# Mutating a minibinder against phosphoribosyl-AMP cyclohydrolase

The target is phosphoribosyl-AMP cyclohydrolase from Actinomycetes, an enzyme of histidine biosynthesis.

Target sequence: MSISPPDDLVASVTFDDRGLVPAIAQQEGTGEVLMMAWMNAESLRATLETGWATYWSRSRGELWRKGETSGHLQRVRAVHADCDGDTLLLTVDQTGPACHTGTRTCFTGRELVMPPAAVDPEEAAR

Starting sequence of the 66-residue minibinder: SLPNEVRMEKWTALEGRLIYFIYRRDPDDGGRLKVIYALLAPPEEAEEAERRARRELAEARRAAAQ

Co-folded model of the target and the binder:
């Protein structure tokens, strides 16, 4: 049986009440967690159709392709949905800094002495 | 129908890029397709991508059998 790949994948995701799903970008091979950002249906479809990770900016209300300005694009190799379908894991190939601060990941150099669960996910994604 | 049957489909996206979808039907959600995994590969990696997709399909089927 054939499926309609972008439409069926998007339909399988449990978006929140704002139409968003969190997406974690993880480097293929190393397993580094590079960043977390938000996707809506449009940005997920664009990601699947182009192969380049495209997120939704909550503050600007627009799509943004990661690395379009800096040149450090994220080539998406695979996508997993979590067990409830409400979080995505993007396995990406990204060279260079993934964070707007110039660090390799958005977590680089920001280790807390407390367990990670005390970290606000939105703050960690900046 | 075959509840929880794990299947794989291949799709060709823009510029010949390949997408493999591994999915199942969810009988508790009206038989809707639920995508488990998607693998994205350029056309020049087609043979490796198919091998990797078949491994992921076998893994997903083993997990569903538990």
């Amino acid at each position: 049986m054939s499926i309609s790949p972008p439409d069926d994948l998007v339909a399988s995701v449990t978006f929140d009440d704002r139409g968003l799903v969190p997406a974690i970008a993880q480097q293929e091979g190393t397993g580094e967690v590079l960043m977390m950002a938000w996707m809506n249906a449009e940005s997920l479809r664009a990601t699947l159709e182009t192969g380049w990770a495209t997120y939704w900016s909550r503050s600007r209300g627009e799509l943004w392709r990661k690395g379009e300005t800096s040149g450090h694009l994220q080539r998406v190799r695979a996508v997993h949905a979590d067990c409830d379908g409400d979080t995505l894991l993007l396995t990406v190939d990204q060279t260079g800094p993934a964070c707007h601060t110039g660090t390799r990941t958005c977590f680089t150099g920001r280790e807390l002495v407390m367990p990670p669960a005390a970290v606000d996910p939105e703050e960690a994604a900046r | 129908s075959l509840p929880n049957e794990v299947r794989m489909e291949k799709w060709t996206a823009l510029e010949g890029r390949l997408i493999y979808f591994i999915y199942r039907r969810d009988p508790d959600d009206g038989g809707r397709l639920k995508v488990i995994y998607a693998l994205l590969a350029p056309p020049e990696e087609a043979e490796e991508a198919e091998r990797r997709a078949r491994r992921e399909l076998a893994e997903a089927r083993r997990a569903a059998a538990q």

The target's site combines a helical surface, including P5, P6, D8, L9, S12 and T47 through T50, with a strand running from R75 to A81. All structures and outcomes described here are computational predictions about the interface, not measurements. Each mutant is made from the running best and compared with it.

## V35→E

Does predicted binding go up, go down or stay flat after V35→E?

Down, by a large margin. V35, on the binder's third strand, rests against target L9 and S12, whereas the glutamate mutant cannot be placed reliably on the target. Burying a charge beside a leucine is probably too costly. The starting design remains the running best.

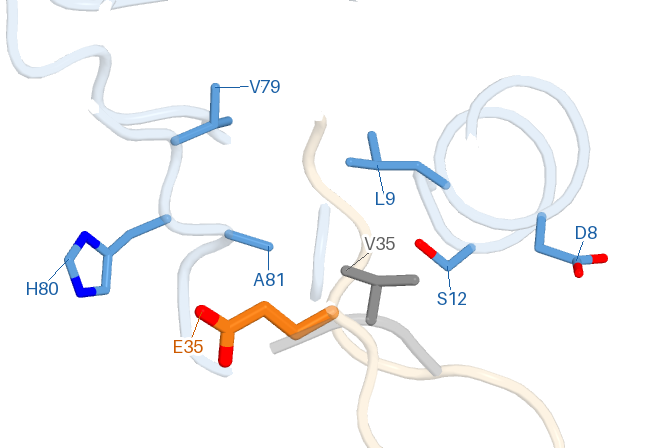
V35→E is overlaid on the earlier design's pose, with the old side chain gray, the new one orange, and target D8, L9, S12, V79, H80 and A81 blue. Only one of the repeated predictions is pictured each time, with dashes for its possible hydrogen bonds; a bond that most other predictions lack is treated as absent in the text.

## Y37→V

Is Y37→V likely to hurt the interaction with the target?

No, it is predicted to help. The third-strand tyrosine lies against target A78 and H80, and valine keeps only the H80 contact. Binder L39 now meets target A78, while binder L33 leaves target I3. Valine's compact, branched shape suits strands, which may let this one settle better beside the target's. This mutant becomes the running best.

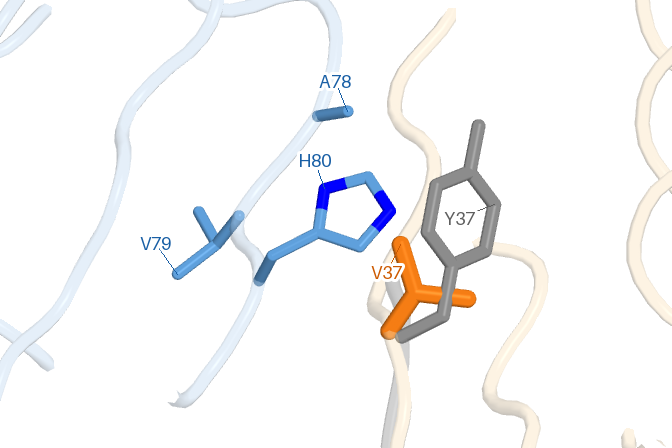
Y37→V is shown with target A78, V79 and H80.

## I19→V

What is the predicted binding outcome of I19→V?

A large improvement. On the binder's second strand, isoleucine only grazes target P5 and L48, and valine grazes just L48. Elsewhere, binder W11 and L14 gain contact with target E49, and L14 forms a backbone hydrogen bond to it. Binder V35 and L39 lose their packing against target S12 and A78, respectively. Trimming a methyl group may let the neighboring first strand approach the target helix. The running best now carries Y37→V + I19→V.

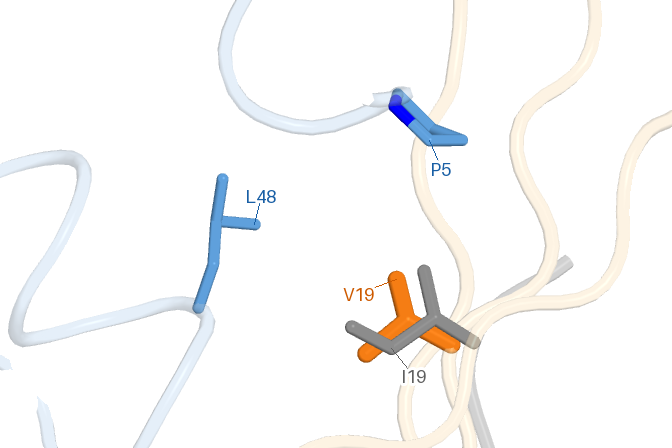
I19→V is shown with target P5 and L48.

## L14→K

Is L14→K expected to be harmful or helpful to the complex?

Neither; it is roughly neutral in the model. L14, on the binder's first strand, sits against target E49 and shares a backbone hydrogen bond with it. Lysine only brushes E49, which suggests that these contacts are dispensable or that its positive charge near the glutamate compensates. The running best keeps leucine.

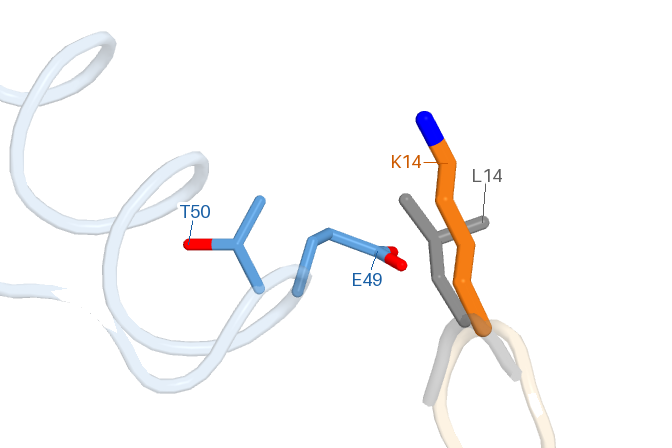
L14→K is shown with target E49 and T50.

## K34→Y

Does K34→Y make the modelled binder stickier to the target?

No, it is predicted to be less sticky. The third-strand lysine leans on target S12, which tyrosine hardly reaches. Binder W11 trades target E49 for L9, and binder F21 trades target P5 and P6 for D8. A rigid ring may fit here less well than lysine's flexible chain, unsettling the aromatic contacts farther away. The mutation is dropped.

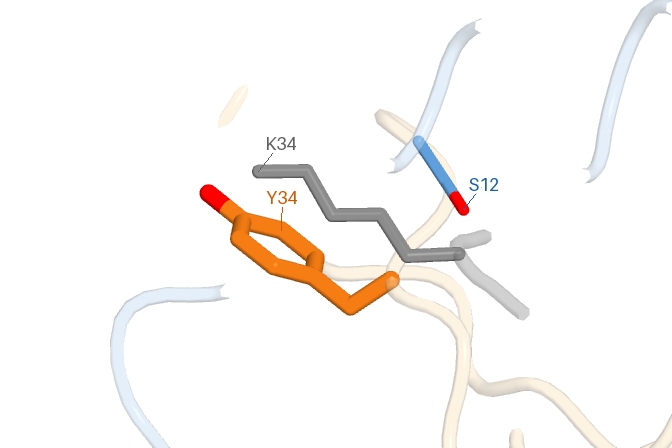
K34→Y is shown with target S12.

## W11→A

Does W11→A raise predicted binding?

It doesn't; it lowers it sharply. The first-strand tryptophan spans target P5, P6, L48 and E49, bridging separate helices. With alanine, the model finds no dependable binding arrangement. A methyl group presumably cannot replace the broad ring that covers the prolines and leucine. The running best keeps W11.

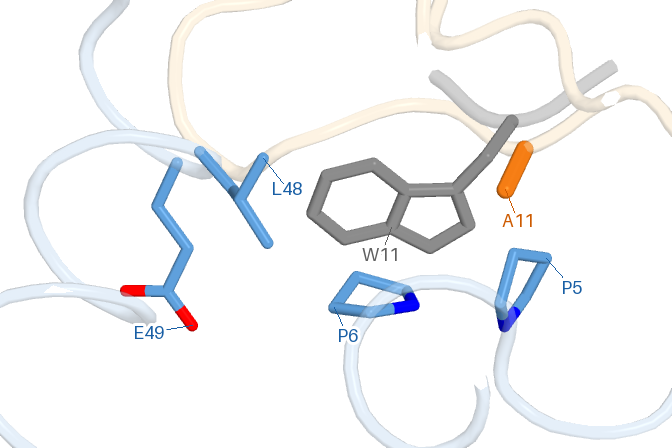
W11→A is shown with target P5, P6, L48 and E49.

## A41→Q

Is computed binding up, down or flat after A41→Q?

Down. Alanine, at the end of the binder's third strand, makes only glancing contact with target R77, while glutamine hydrogen-bonds to it. The new bond may not repay the cost of fixing a flexible side chain and stripping away its water. Alanine stays.

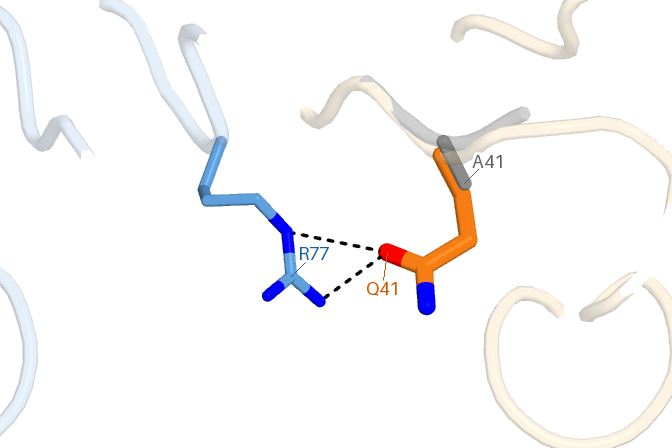
A41→Q is shown with target R77.

## L14→M

Would L14→M be expected to hurt the interaction?

Yes, it likely hurts it badly. Methionine retains both leucine's packing and its backbone hydrogen bond with target E49, so local contacts do not explain the loss. Farther off, binder F21 leaves target P6 and L48, binder Y23 loses its hydrogen bond to target D8, and binder R17 approaches the similarly charged target R75. Since lysine is tolerated here, these wider shifts are a more plausible cause than losing leucine itself. The running best is unchanged.

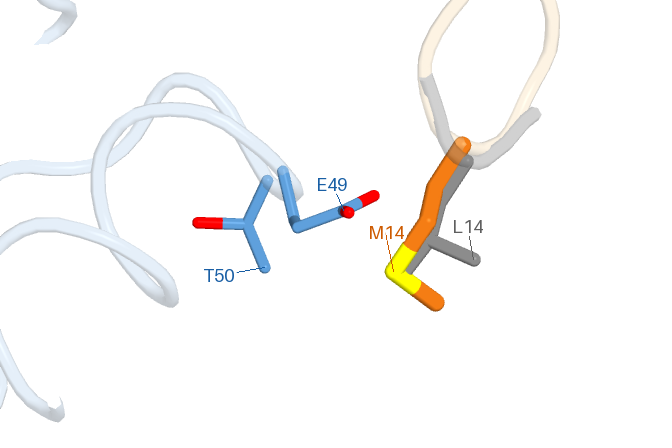
L14→M is shown with target E49 and T50.

## V37→H

What does V37→H do to predicted binding?

It reduces it. Both side chains touch target H80 from the binder's third strand, so the contacts offer no explanation. Valine outperforms both histidine and tyrosine, suggesting that a compact, branched residue suits this position better than a ring. V37 is retained.

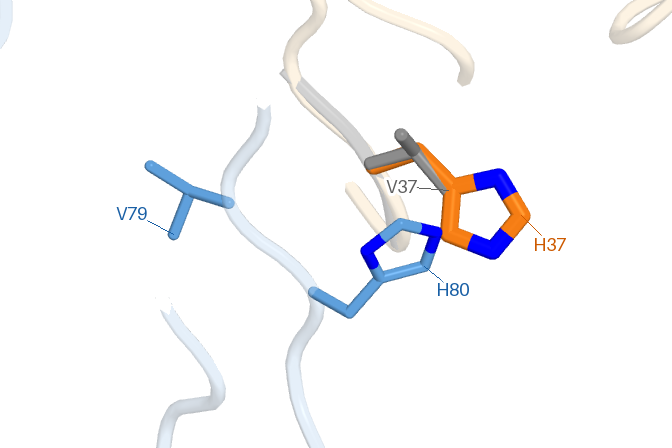
V37→H is shown with target V79 and H80.

## K34→M

Is K34→M harmful or helpful to the modelled complex?

Very harmful. Methionine gives up lysine's contact with target S12 and merely skims target C83. Binder Y23 and V35 lose their hold on target D8, while binder E9 and Y23 pick up target I3. Methionine is long and flexible too, so lysine's charged tip may matter for keeping this part of the third strand in place. The mutation is not kept.

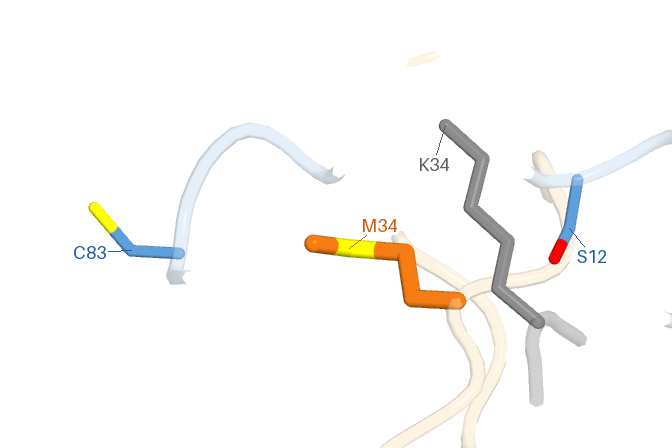
K34→M is shown with target S12 and C83.

## A38→V

Is the binder predicted to be stickier with A38→V?

No, far less sticky. A38, in the middle of the binder's third strand, pairs backbone to backbone with target V79. Valine preserves that bond and adds contact with target L9, but binder F21 loses target P6 and binder Y23 loses target D8, both meeting target I3 instead. The extra bulk probably shifts the target helix relative to the binder's sheet. Alanine stays.

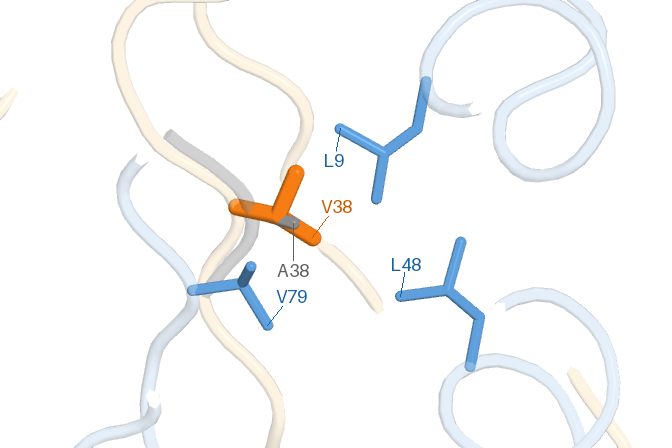
A38→V is shown with target L9, L48 and V79.

## A38→L

Does A38→L raise computed binding?

It doesn't; it lowers it greatly. Leucine keeps alanine's backbone bond to target V79 and also presses against target L9 and V79. Again, binder F21 parts from target P6 and binder Y23 from target D8. Together with the valine result, this suggests that there is room for only a small side chain, however hydrophobic the surroundings. The running best keeps A38.

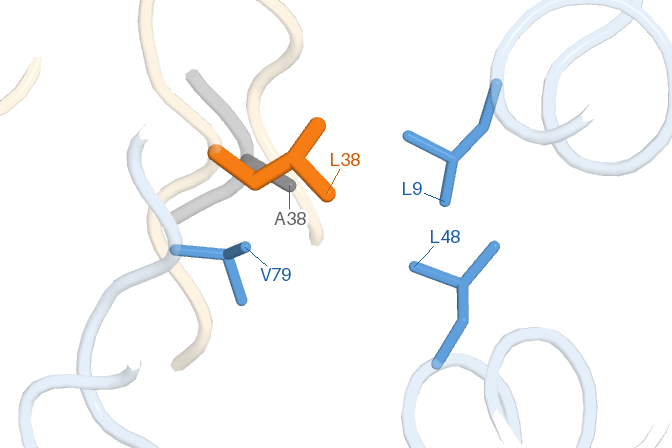
A38→L is shown with target L9, L48 and V79.

## K34→Q

Up, down or flat: where does predicted binding go after K34→Q?

Down. Lysine's contact with target S12 disappears, and glutamine finds no lasting partner on the target. Binder F21 also loses target P6 and L48, and binder Y23 loses its hydrogen bond to target D8. Aromatic, hydrophobic and neutral polar replacements all weaken the S12 contact, so lysine's combination of reach and charge may be what suits this spot. K34 remains.

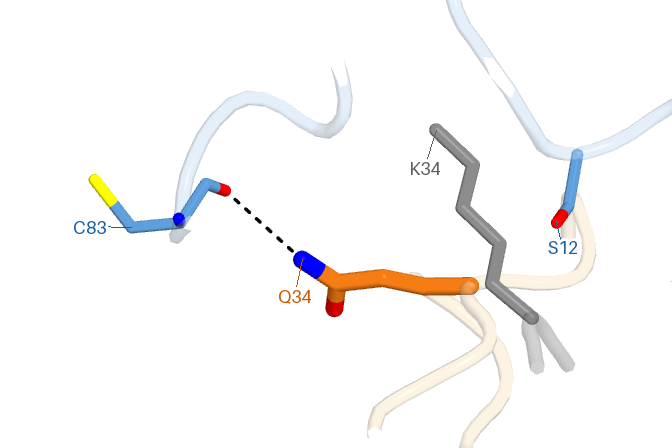
K34→Q is shown with target S12 and C83.

## L40→R

Is L40→R likely to hurt the interaction with the target?

Yes, the predicted damage is large. The third-strand leucine nestles against target V76, R77 and A78. Arginine keeps the backbone bond to R77 but abandons that packing, touching target G51 and hydrogen-bonding to the backbone of target L48 and E49. Binder W11, A13 and L14 all lose interactions with E49, perhaps because arginine crowds them out. Even a salt bridge gained between binder R52 and target E28 does not compensate. Leucine is retained.

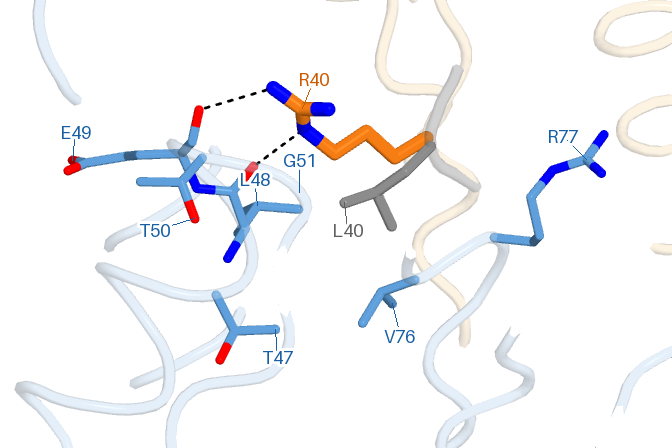
L40→R is shown with target T47 through G51, V76 and R77.

## L39→Q

What binding outcome is predicted for L39→Q?

A large reduction. Both side chains sit at the fringe of target R77 and A78, so direct contacts do not account for it. Binder F21, however, leaves target P5, P6 and L48 for I3. Leucine may support the binder's own fold around the third strand and thereby position the sheet. The running best keeps L39.

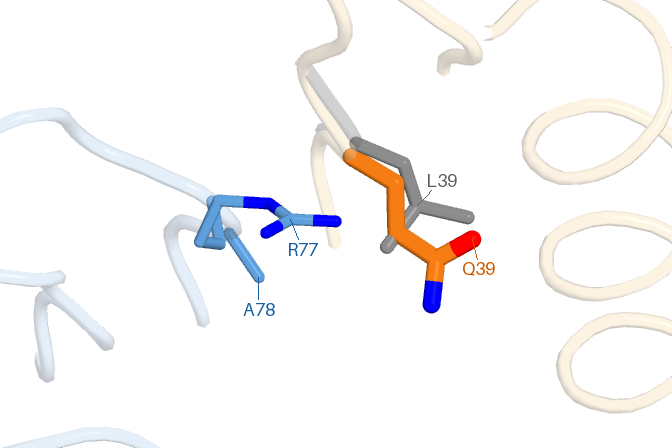
L39→Q is shown with target R77 and A78.

## I36→L

Is I36→L predicted to harm or help the complex?

It is predicted to harm it. I36, on the binder's third strand, forms a backbone hydrogen bond with target A81. Leucine loses it and makes only faint contact with target V79, H80 and A81, while binder R17 nears the positive target R75. Isoleucine branches closer to the backbone, which probably helps hold the strand in shape for pairing. The mutation is dropped.

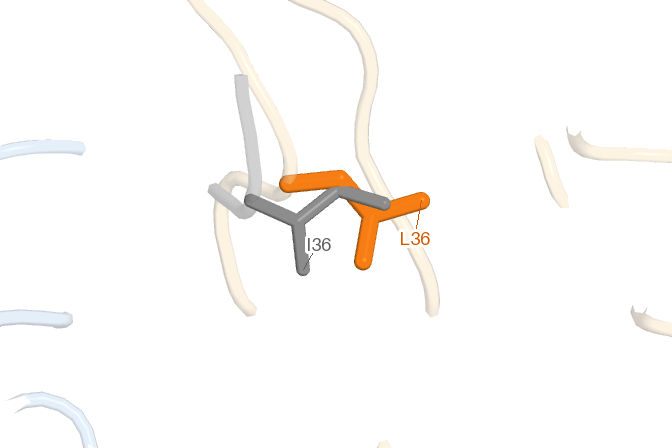
I36→L is shown with no target residue close enough to be drawn.

## The resulting design

The best design overall carries Y37→V + I19→V. It is predicted to bind far better than the start, and its interface is modelled with confidence.

Final sequence: SLPNEVRMEKWTALEGRLVYFIYRRDPDDGGRLKVIVALLAPPEEAEEAERRARRELAEARRAAAQ

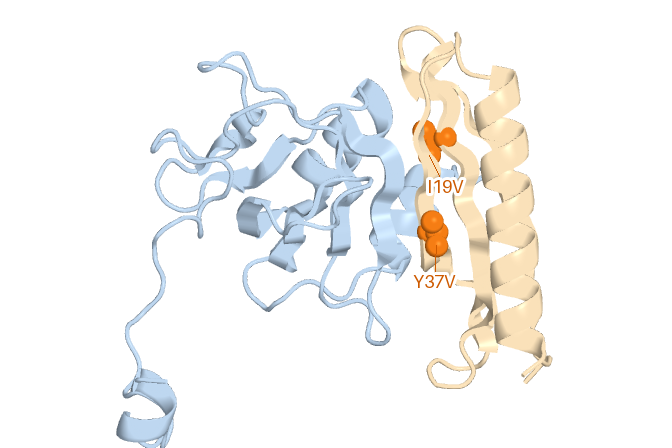
The whole final complex is shown with the target pale blue, the binder pale orange, and the side chains of binder V19 and V37 as orange spheres.

## What this target wants from a binder

The predictions favor a strand that pairs with the target's, joining the backbones of binder I36, A38 and L40 to target A81, V79 and R77. Along it, they prefer lysine at 34, β-branched hydrophobic residues at 35 through 37, small alanines at 38 and 41, and leucines at 39 and 40. Just beyond, binder E45 forms salt bridges with target R75 and R77, though no mutant tests their value.

Over the target's helices, the predictions favor a broad aromatic residue at binder position 11 and the smaller valine over isoleucine at 19. Binder F21 covers target P5, P6, L9 and L48, while binder Y23 and R17 hydrogen-bond to target D8 and T50, respectively. These positions are not mutated, but the F21 and Y23 contacts often erode when predicted binding falls.

The models argue against a negative charge at binder position 35, rings at 37, extra bulk at 38, methionine at 14, and long polar side chains at 39 through 41. An added contact is not enough to favor a design, especially when the binder's aromatic residues lose their places on the target's helices in exchange.